Substitutions in a minibinder against an archaeal dehydrogenase domain protein

The target was an archaeal UDP-glucose/GDP-mannose dehydrogenase C-terminal domain-containing protein.

Target sequence: MLYRAGVPSGSAKVLLLGWSYKAEVGDPRETPAEPLTAALLAKEIEVYAYDPHLNPSQFPDQVTVVEDITTASGFDLAILVTAHDNCVNIDWNGLGKRMRKPILYDGRRVLDLDSISDMGWQVYAVGRPQ

Starting minibinder: MPPSLEIFERFVREALGAPFSPEELRALARAFERIPVYDEEDGYGFSPEEKREIRAYYEELFREIEEAR

Co-folded model of the target and the binder:
Amino acid sequence: MLYRAGVPSGSAKVLLLGWSYKAEVGDPRETPAEPLTAALLAKEIEVYAYDPHLNPSQFPDQVTVVEDITTASGFDLAILVTAHDNCVNIDWNGLGKRMRKPILYDGRRVLDLDSISDMGWQVYAVGRPQ
Amino acid sequence: MPPSLEIFERFVREALGAPFSPEELRALARAFERIPVYDEEDGYGFSPEEKREIRAYYEELFREIEEAR
Repeated sequence: MLYRAGVPSGSAKVLLLGWSYKAEVGDPRETPAEPLTAALLAKEIEVYAYDPHLNPSQFPDQVTVVEDITTASGFDLAILVTAHDNCVNIDWNGLGKRMRKPILYDGRRVLDLDSISDMGWQVYAVGRPQ
Repeated sequence: MPPSLEIFERFVREALGAPFSPEELRALARAFERIPVYDEEDGYGFSPEEKREIRAYYEELFREIEEAR
């Protein structure tokens, strides 16, 4: 499909919930978030990440760190990468109202997607045909 | 009935808005597949049956991407 209008299309903004390779561990080595970020950045998609177990300096420079999830806004997709308690227990109703598009991909199959969907989220889970 | 590729492409279109080539879809699909797979080596989170289900889903998706090229 040709790019129309002659201006850059608005880029998607993706929120990664978790960055560490394992829940409740503050270690970004070998995280699956890295190849995911690379694939998104290759399409000029903006990547934001929230991981309360990491310091901002532990994220790649190309990733925008979200330090306060309760005020973060304007995303088109949230992806659960690491099942930290702080990520699983997010106020999904509040976050959903701050999303530009409340679309959630549960990469860990740990979320109560029926409940989250009742709050207005469009939900997906890893390896599950929908 | 819907093929795995059709579902994945709809998700990508709705969430990300940009067209992805087959090669770009493959890279993205591999990245999503990797989110749970490292746990198999650590025994973290998923049963062997769940890991096989996730792998089978993505293997079919990759096959469909290749066939669509």

All structures and binding changes described here were predicted by computer, and none was measured experimentally.

The first mutant put alanine in place of Ile7 and lysine in place of Ala15, both in the binder's first helix. Ile7 had rested on target Pro129, while Ala15 lay against target Leu77 and Ile103 and made a backbone hydrogen bond to Lys101. The modelled interface deteriorated sharply, so the starting design remained the parent. Ala7 only grazed Pro129, and Lys15 reached target Gln122 and Tyr124 but gave up Leu77 and Lys101. A long, charged chain probably fitted this hydrophobic spot poorly, though either substitution could have contributed.

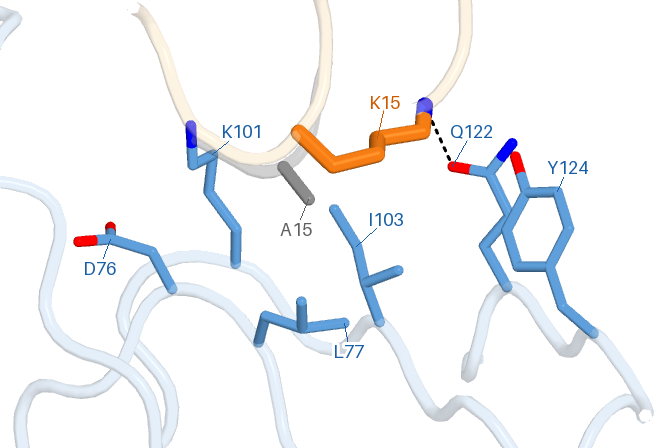
Lysine (orange) in place of Ala15 (gray), with target residues including Leu77, Lys101 and Ile103 in blue. Each close-up shows one of several predicted models, with close polar atoms joined by dashes; the text counts only contacts that most of the models share.

Next came alanine in place of Pro36, a second-helix residue touching target Val126. This was predicted to strengthen binding, and the mutant became the parent. Ala36 kept that contact, and binder loop residues Tyr44 and Phe46 picked up target Lys22 and Val126, respectively. Removing the rigid proline ring may have let the adjoining loop settle closer.

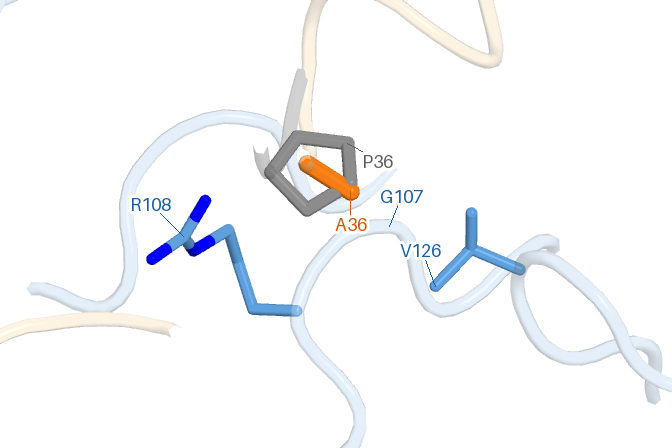
Alanine in place of Pro36, beside target Gly107, Arg108 and Val126.

The third mutant had alanine in place of Glu41, a loop residue without a steady partner, and phenylalanine in place of Tyr57, which lay in the third helix against target Gly127 and Arg128. The pair was predicted to weaken binding and was dropped. Phe57 retained only Gly127, hinting that the hydroxyl helped seat the ring, although losing the loop's charge could also have mattered.

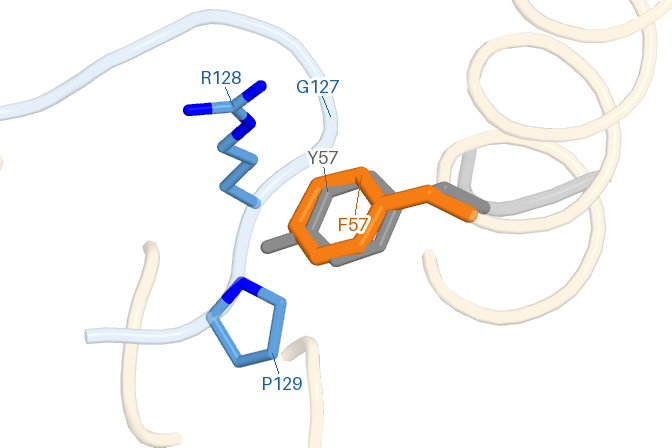
Phenylalanine in place of Tyr57, near target Gly127, Arg128 and Pro129.

The first helix then received glutamine in place of Glu14 and histidine in place of Leu16. Glu14 had hydrogen-bonded to target Lys101 and Gln122, and Leu16 had touched target Ile45. Predicted binding was severely impaired, and neither was kept. The binder shifted position, with Gln14 bonding to Lys101 and His16 meeting target Glu44. A polar ring may have been a poor replacement for leucine against isoleucine.

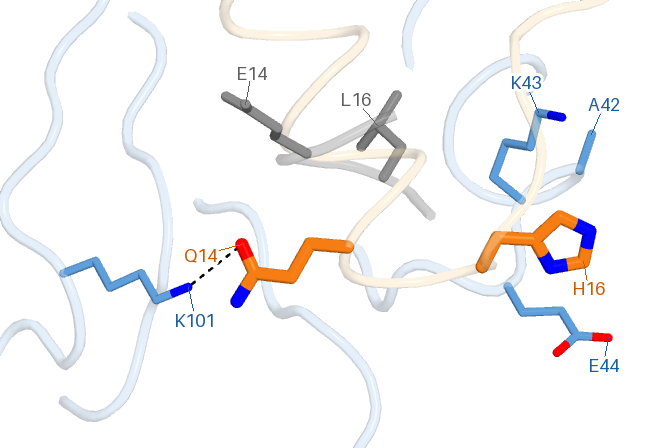
Glutamine in place of Glu14 and histidine in place of Leu16, near target Glu44 and Lys101, with the parent overlaid on the new pose.

Valine in place of Ile35 shortened a second-helix residue that touched target Val81 and Gly107 and made a backbone hydrogen bond to Arg108. Predicted binding hardly changed, and the parent stayed. Valine preserved all those contacts, so isoleucine's extra carbon seemed dispensable.

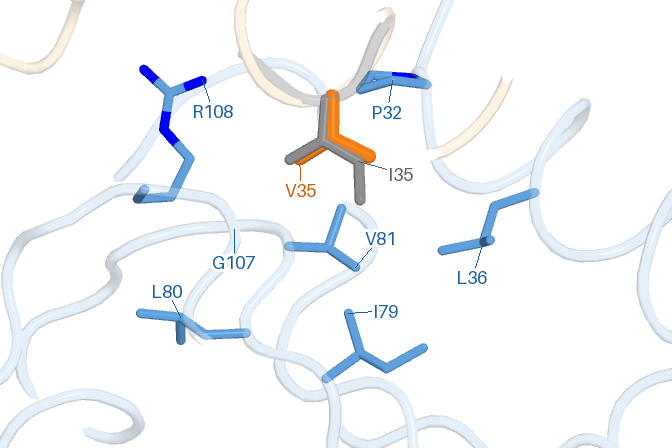
Valine in place of Ile35, near target Val81, Gly107 and Arg108.

Another mutant combined valine in place of Ala15, beside target Leu77 and Ile103, with isoleucine in place of Asp39, a loop residue just brushing target Tyr21. The modelled interface deteriorated, so both were discarded. Val15 held alanine's contacts and Ile39 settled against target Tyr21 and Lys22, but binder Phe11 lost target Ile103 and binder Tyr38 lost its bond to Tyr21. The added bulk may have displaced these neighbours.

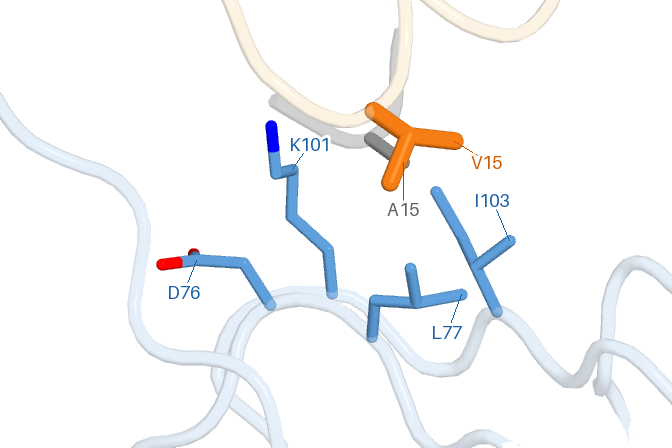
Valine in place of Ala15, beside target Leu77, Lys101 and Ile103.

Valine in place of Ala15 was then tried alone against the same target patch. It was predicted to diminish binding greatly and was set aside. The backbone bond to target Lys101 disappeared, and binder Phe11 came away from target Ile103 and Tyr105. Even a small branched chain apparently crowded the helix, and Ile39 may have softened the damage in the previous mutant.

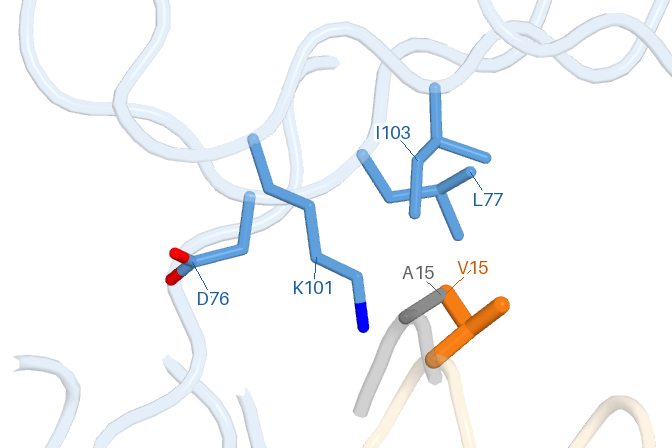
Valine alone in place of Ala15, with target Asp76, Leu77, Lys101 and Ile103.

The same sites next took tyrosine in place of Ala15, by target Leu77 and Ile103, and methionine in place of Asp39, at the edge of target Tyr21. Predicted binding weakened drastically, leaving the parent unchanged. Met39 spread across target Tyr21, Pro32, Val81 and Thr82, while Tyr15 traded target Leu77 and Lys101 for Gln122 and Tyr124. Lysine had done likewise, again suggesting too little room at position 15.

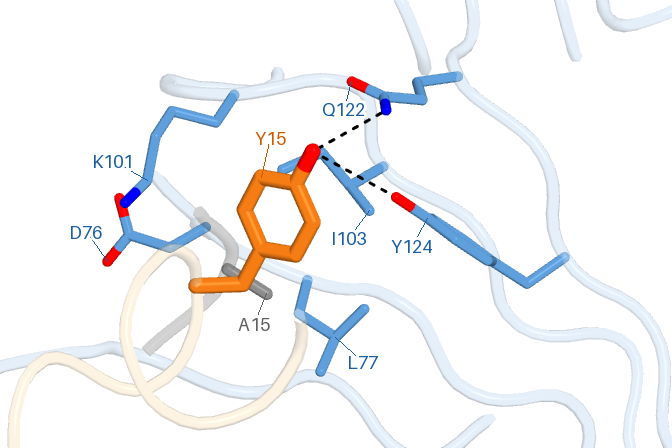
Tyrosine in place of Ala15, near target Ile103, Gln122 and Tyr124.

Isoleucine in place of Tyr38 came with serine in place of Tyr57. In the loop, Tyr38 had touched target Tyr21 and Pro32 and bonded to the Tyr21 backbone, while Tyr57 had covered target Gly127 and Arg128. The combination was predicted to impair binding and went no further. Ile38 kept the packing but had no polar group for the bond, and Ser57 seemed too short to reach the target. Either loss could explain the result.

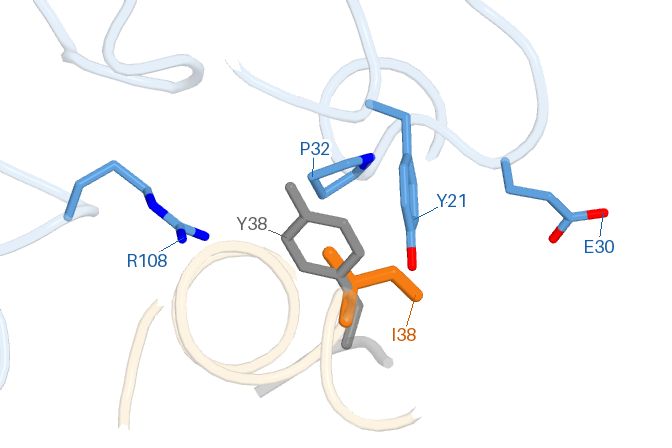
Isoleucine in place of Tyr38, beside target Tyr21 and Pro32.

Glutamine in place of Glu14, the partner of target Lys101 and Gln122, returned alongside asparagine in place of Phe32, which met target Leu36, Ile79 and Tyr105 from the second helix. The modelled interface held about level, and the parent was retained. Gln14 added a hydrogen bond to target Tyr124, whereas Asn32 kept only Tyr105. A gain and a loss may have cancelled, or both may have been small.

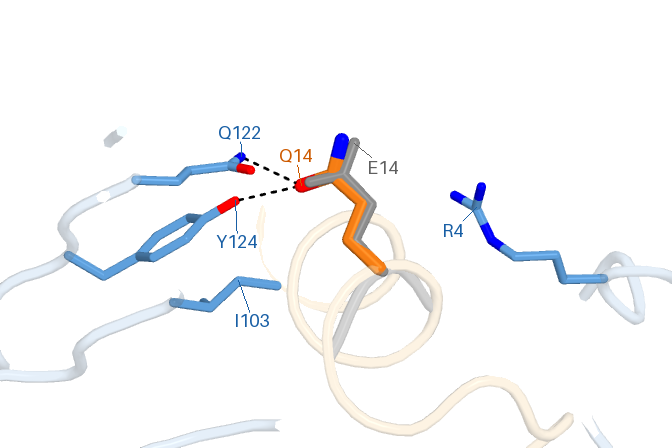
Glutamine in place of Glu14, near target Gln122 and Tyr124.

The next mutant carried phenylalanine in place of Glu14 and histidine in place of Tyr38. The glutamate had bonded to target Lys101 and Gln122, and the tyrosine to the backbone of target Tyr21. Together the substitutions were predicted to boost binding, making this the new parent. Phe14 kept the Lys101 backbone bond and lay on target Ile103 and Gln122. His38 preserved tyrosine's contacts and added a backbone bond to Tyr21, while binder Asp39 formed a salt bridge with target Arg108. More hydrophobic cover, a better seated loop, or both could have been responsible.

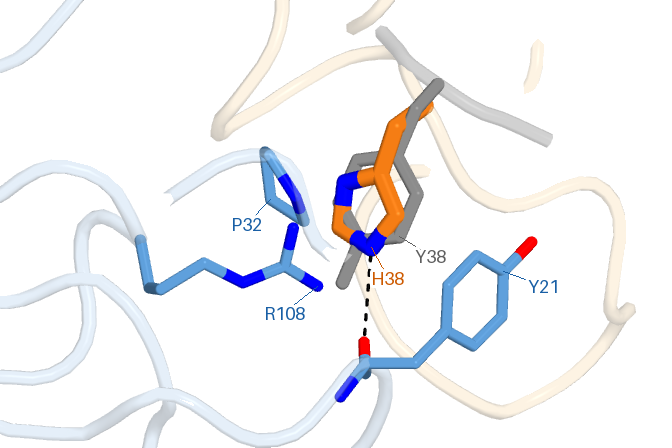
Histidine in place of Tyr38, with target Tyr21, Pro32 and Arg108.

On this parent, valine in place of Ile35 revisited the contact with target Val81, Gly107 and Arg108. It left predicted binding much the same and was not adopted. Valine again reached those partners, and small changes nearby seemed to matter little.

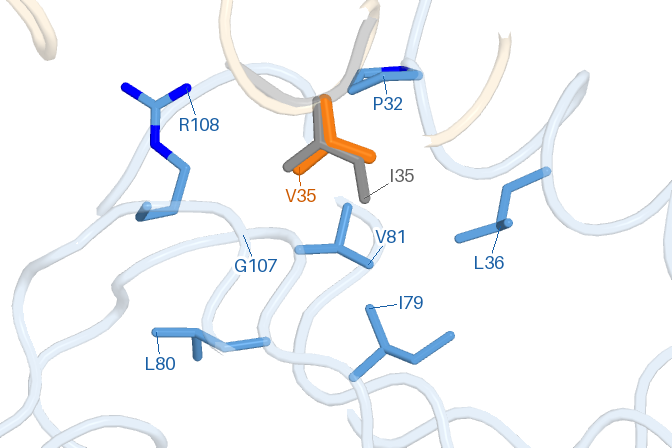
Valine in place of Ile35, among target Leu36, Val81, Gly107 and Arg108.

Tryptophan in place of Phe20 enlarged a loop residue lying on target Lys43 and Ile45. No real change in binding was predicted, so phenylalanine stayed. The larger ring had the same partners, suggesting space for it but little to gain.

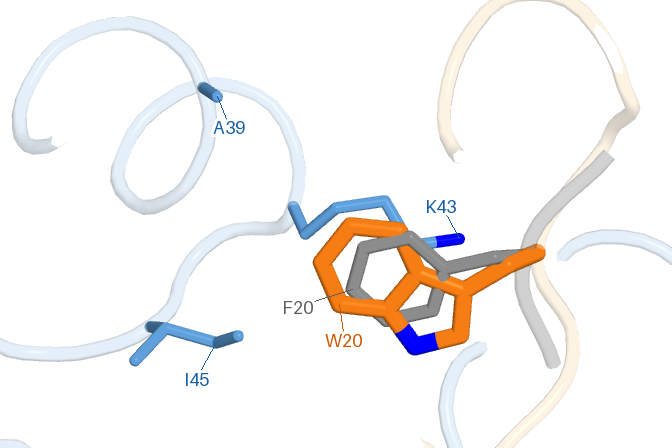
Tryptophan in place of Phe20, near target Ala39, Lys43 and Ile45.

The second helix then took tyrosine in place of both Glu24 and Leu28. Glu24 had formed a salt bridge with target Lys43, and Leu28 had skimmed target Leu36, Ala39 and Leu40. The modelled interface deteriorated severely, and the mutant was rejected. Its placement was too uncertain to assign contacts, so the lost charge pair and crowding by the rings were only possible explanations.

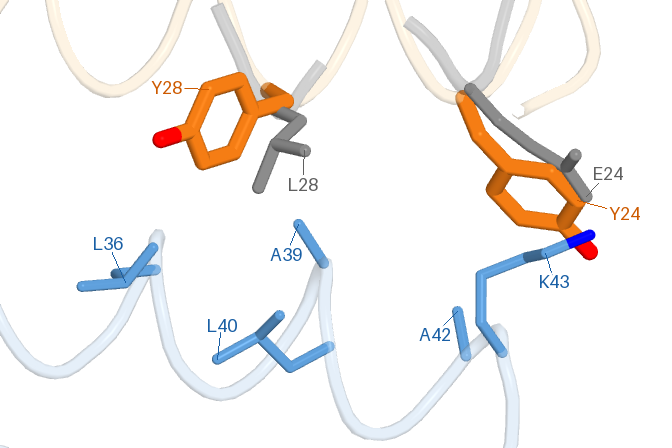
Tyrosines in place of Glu24 and Leu28, overlaid on the parent's pose near target Leu36, Leu40 and Lys43.

Alanine in place of Pro22, a second-helix residue with no lasting target contact, accompanied valine in place of Ile35, next to target Val81 and Gly107. Predicted binding was essentially unaffected, and the parent stood. Val35 kept the usual contacts and Ala22 stayed clear of the target, which probably explained the indifference.

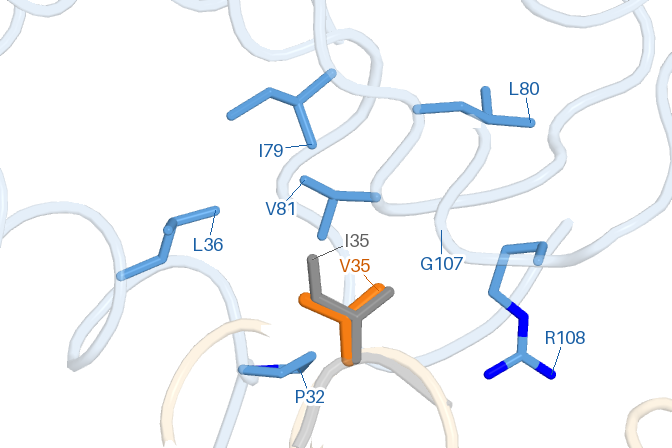
Valine in place of Ile35, with target Ile79, Val81 and Gly107.

Glutamate in place of Pro3, off the interface near the binder's N-terminus, was paired with glutamate in place of Phe14, which covered target Ile103 and Gln122. The modelled interface fared about as well as before, and neither was carried forward. Glu14 regained its hydrogen bond to Gln122 but lost Ile103. This hinted that His38 mattered more to the earlier gain than Phe14, though the accompanying Glu3 left that uncertain.

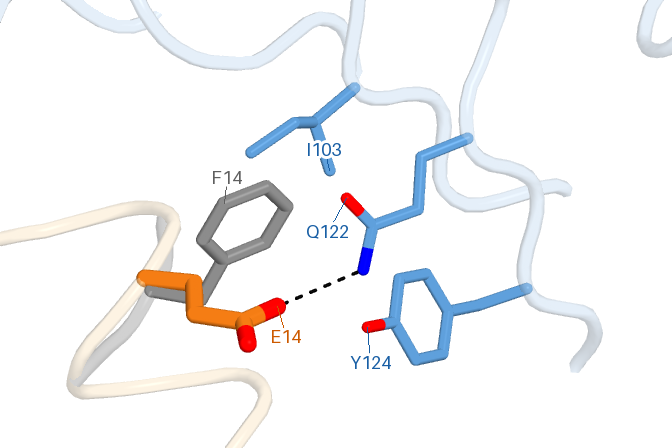
Glutamate in place of Phe14, near target Ile103, Gln122 and Tyr124.

Isoleucine in place of Phe32 was combined with alanine in place of Ile54. Phe32 had touched target Ile79 and Tyr105, and Ile54, in the third helix, target Arg109 and Val126. This was predicted to weaken binding greatly, and both were dropped. Ile32 reached only Tyr105, and Ala54 scarcely met Val126. Thinner hydrophobic packing was the likely cause, and the earlier tolerance of Asn32 pointed tentatively toward position 54.

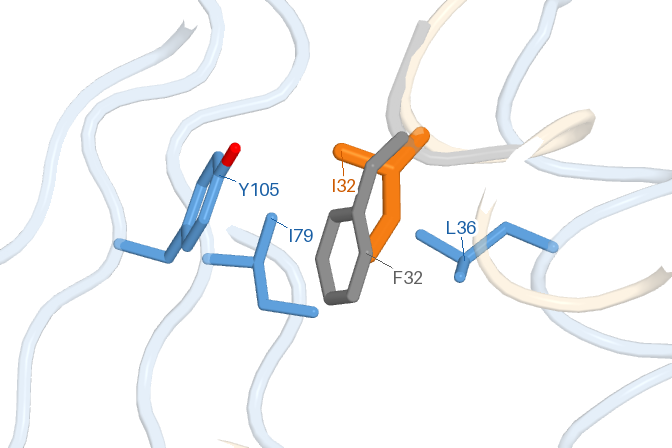
Isoleucine in place of Phe32, beside target Leu36, Ile79 and Tyr105.

The best design overall therefore had phenylalanine in place of Glu14, alanine in place of Pro36 and histidine in place of Tyr38.

Final sequence: MPPSLEIFERFVRFALGAPFSPEELRALARAFERIAVHDEEDGYGFSPEEKREIRAYYEELFREIEEAR

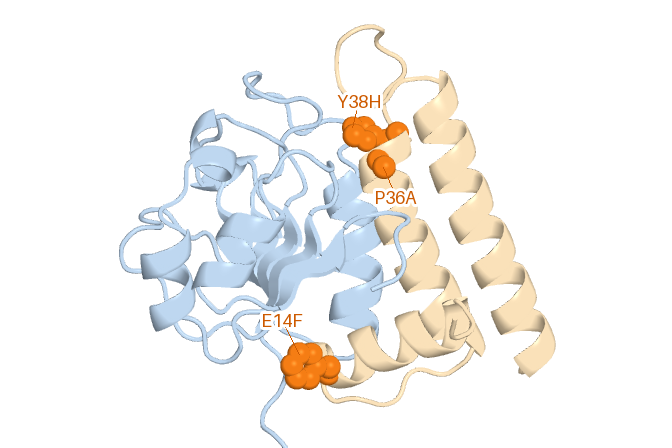
The final complex, with the target pale blue, the binder pale orange and the substituted Phe14, Ala36 and His38 side chains as orange spheres.

The predictions favored a binder whose first helix lay close against target Leu77, Ile103, Tyr105 and Tyr124, using aromatic Phe11 and tiny Ala15. They also favored alanine over proline at binder position 36, a branched hydrophobic residue at 35, and a ring able to hydrogen-bond at 38, facing target Tyr21. Binder position 14 accepted polar or aromatic side chains, and position 20 took either phenylalanine or tryptophan.

The clearest thing to avoid was enlarging binder Ala15, since every mutant that did so impaired predicted binding, even when it added contacts. On the less certain evidence of paired substitutions, the predictions also favored keeping the binder's hydrophobic Ile7, Leu16 and Ile54, its Tyr57, and the salt bridge from Glu24 to target Lys43, while avoiding bulky rings at binder positions 24 and 28 together.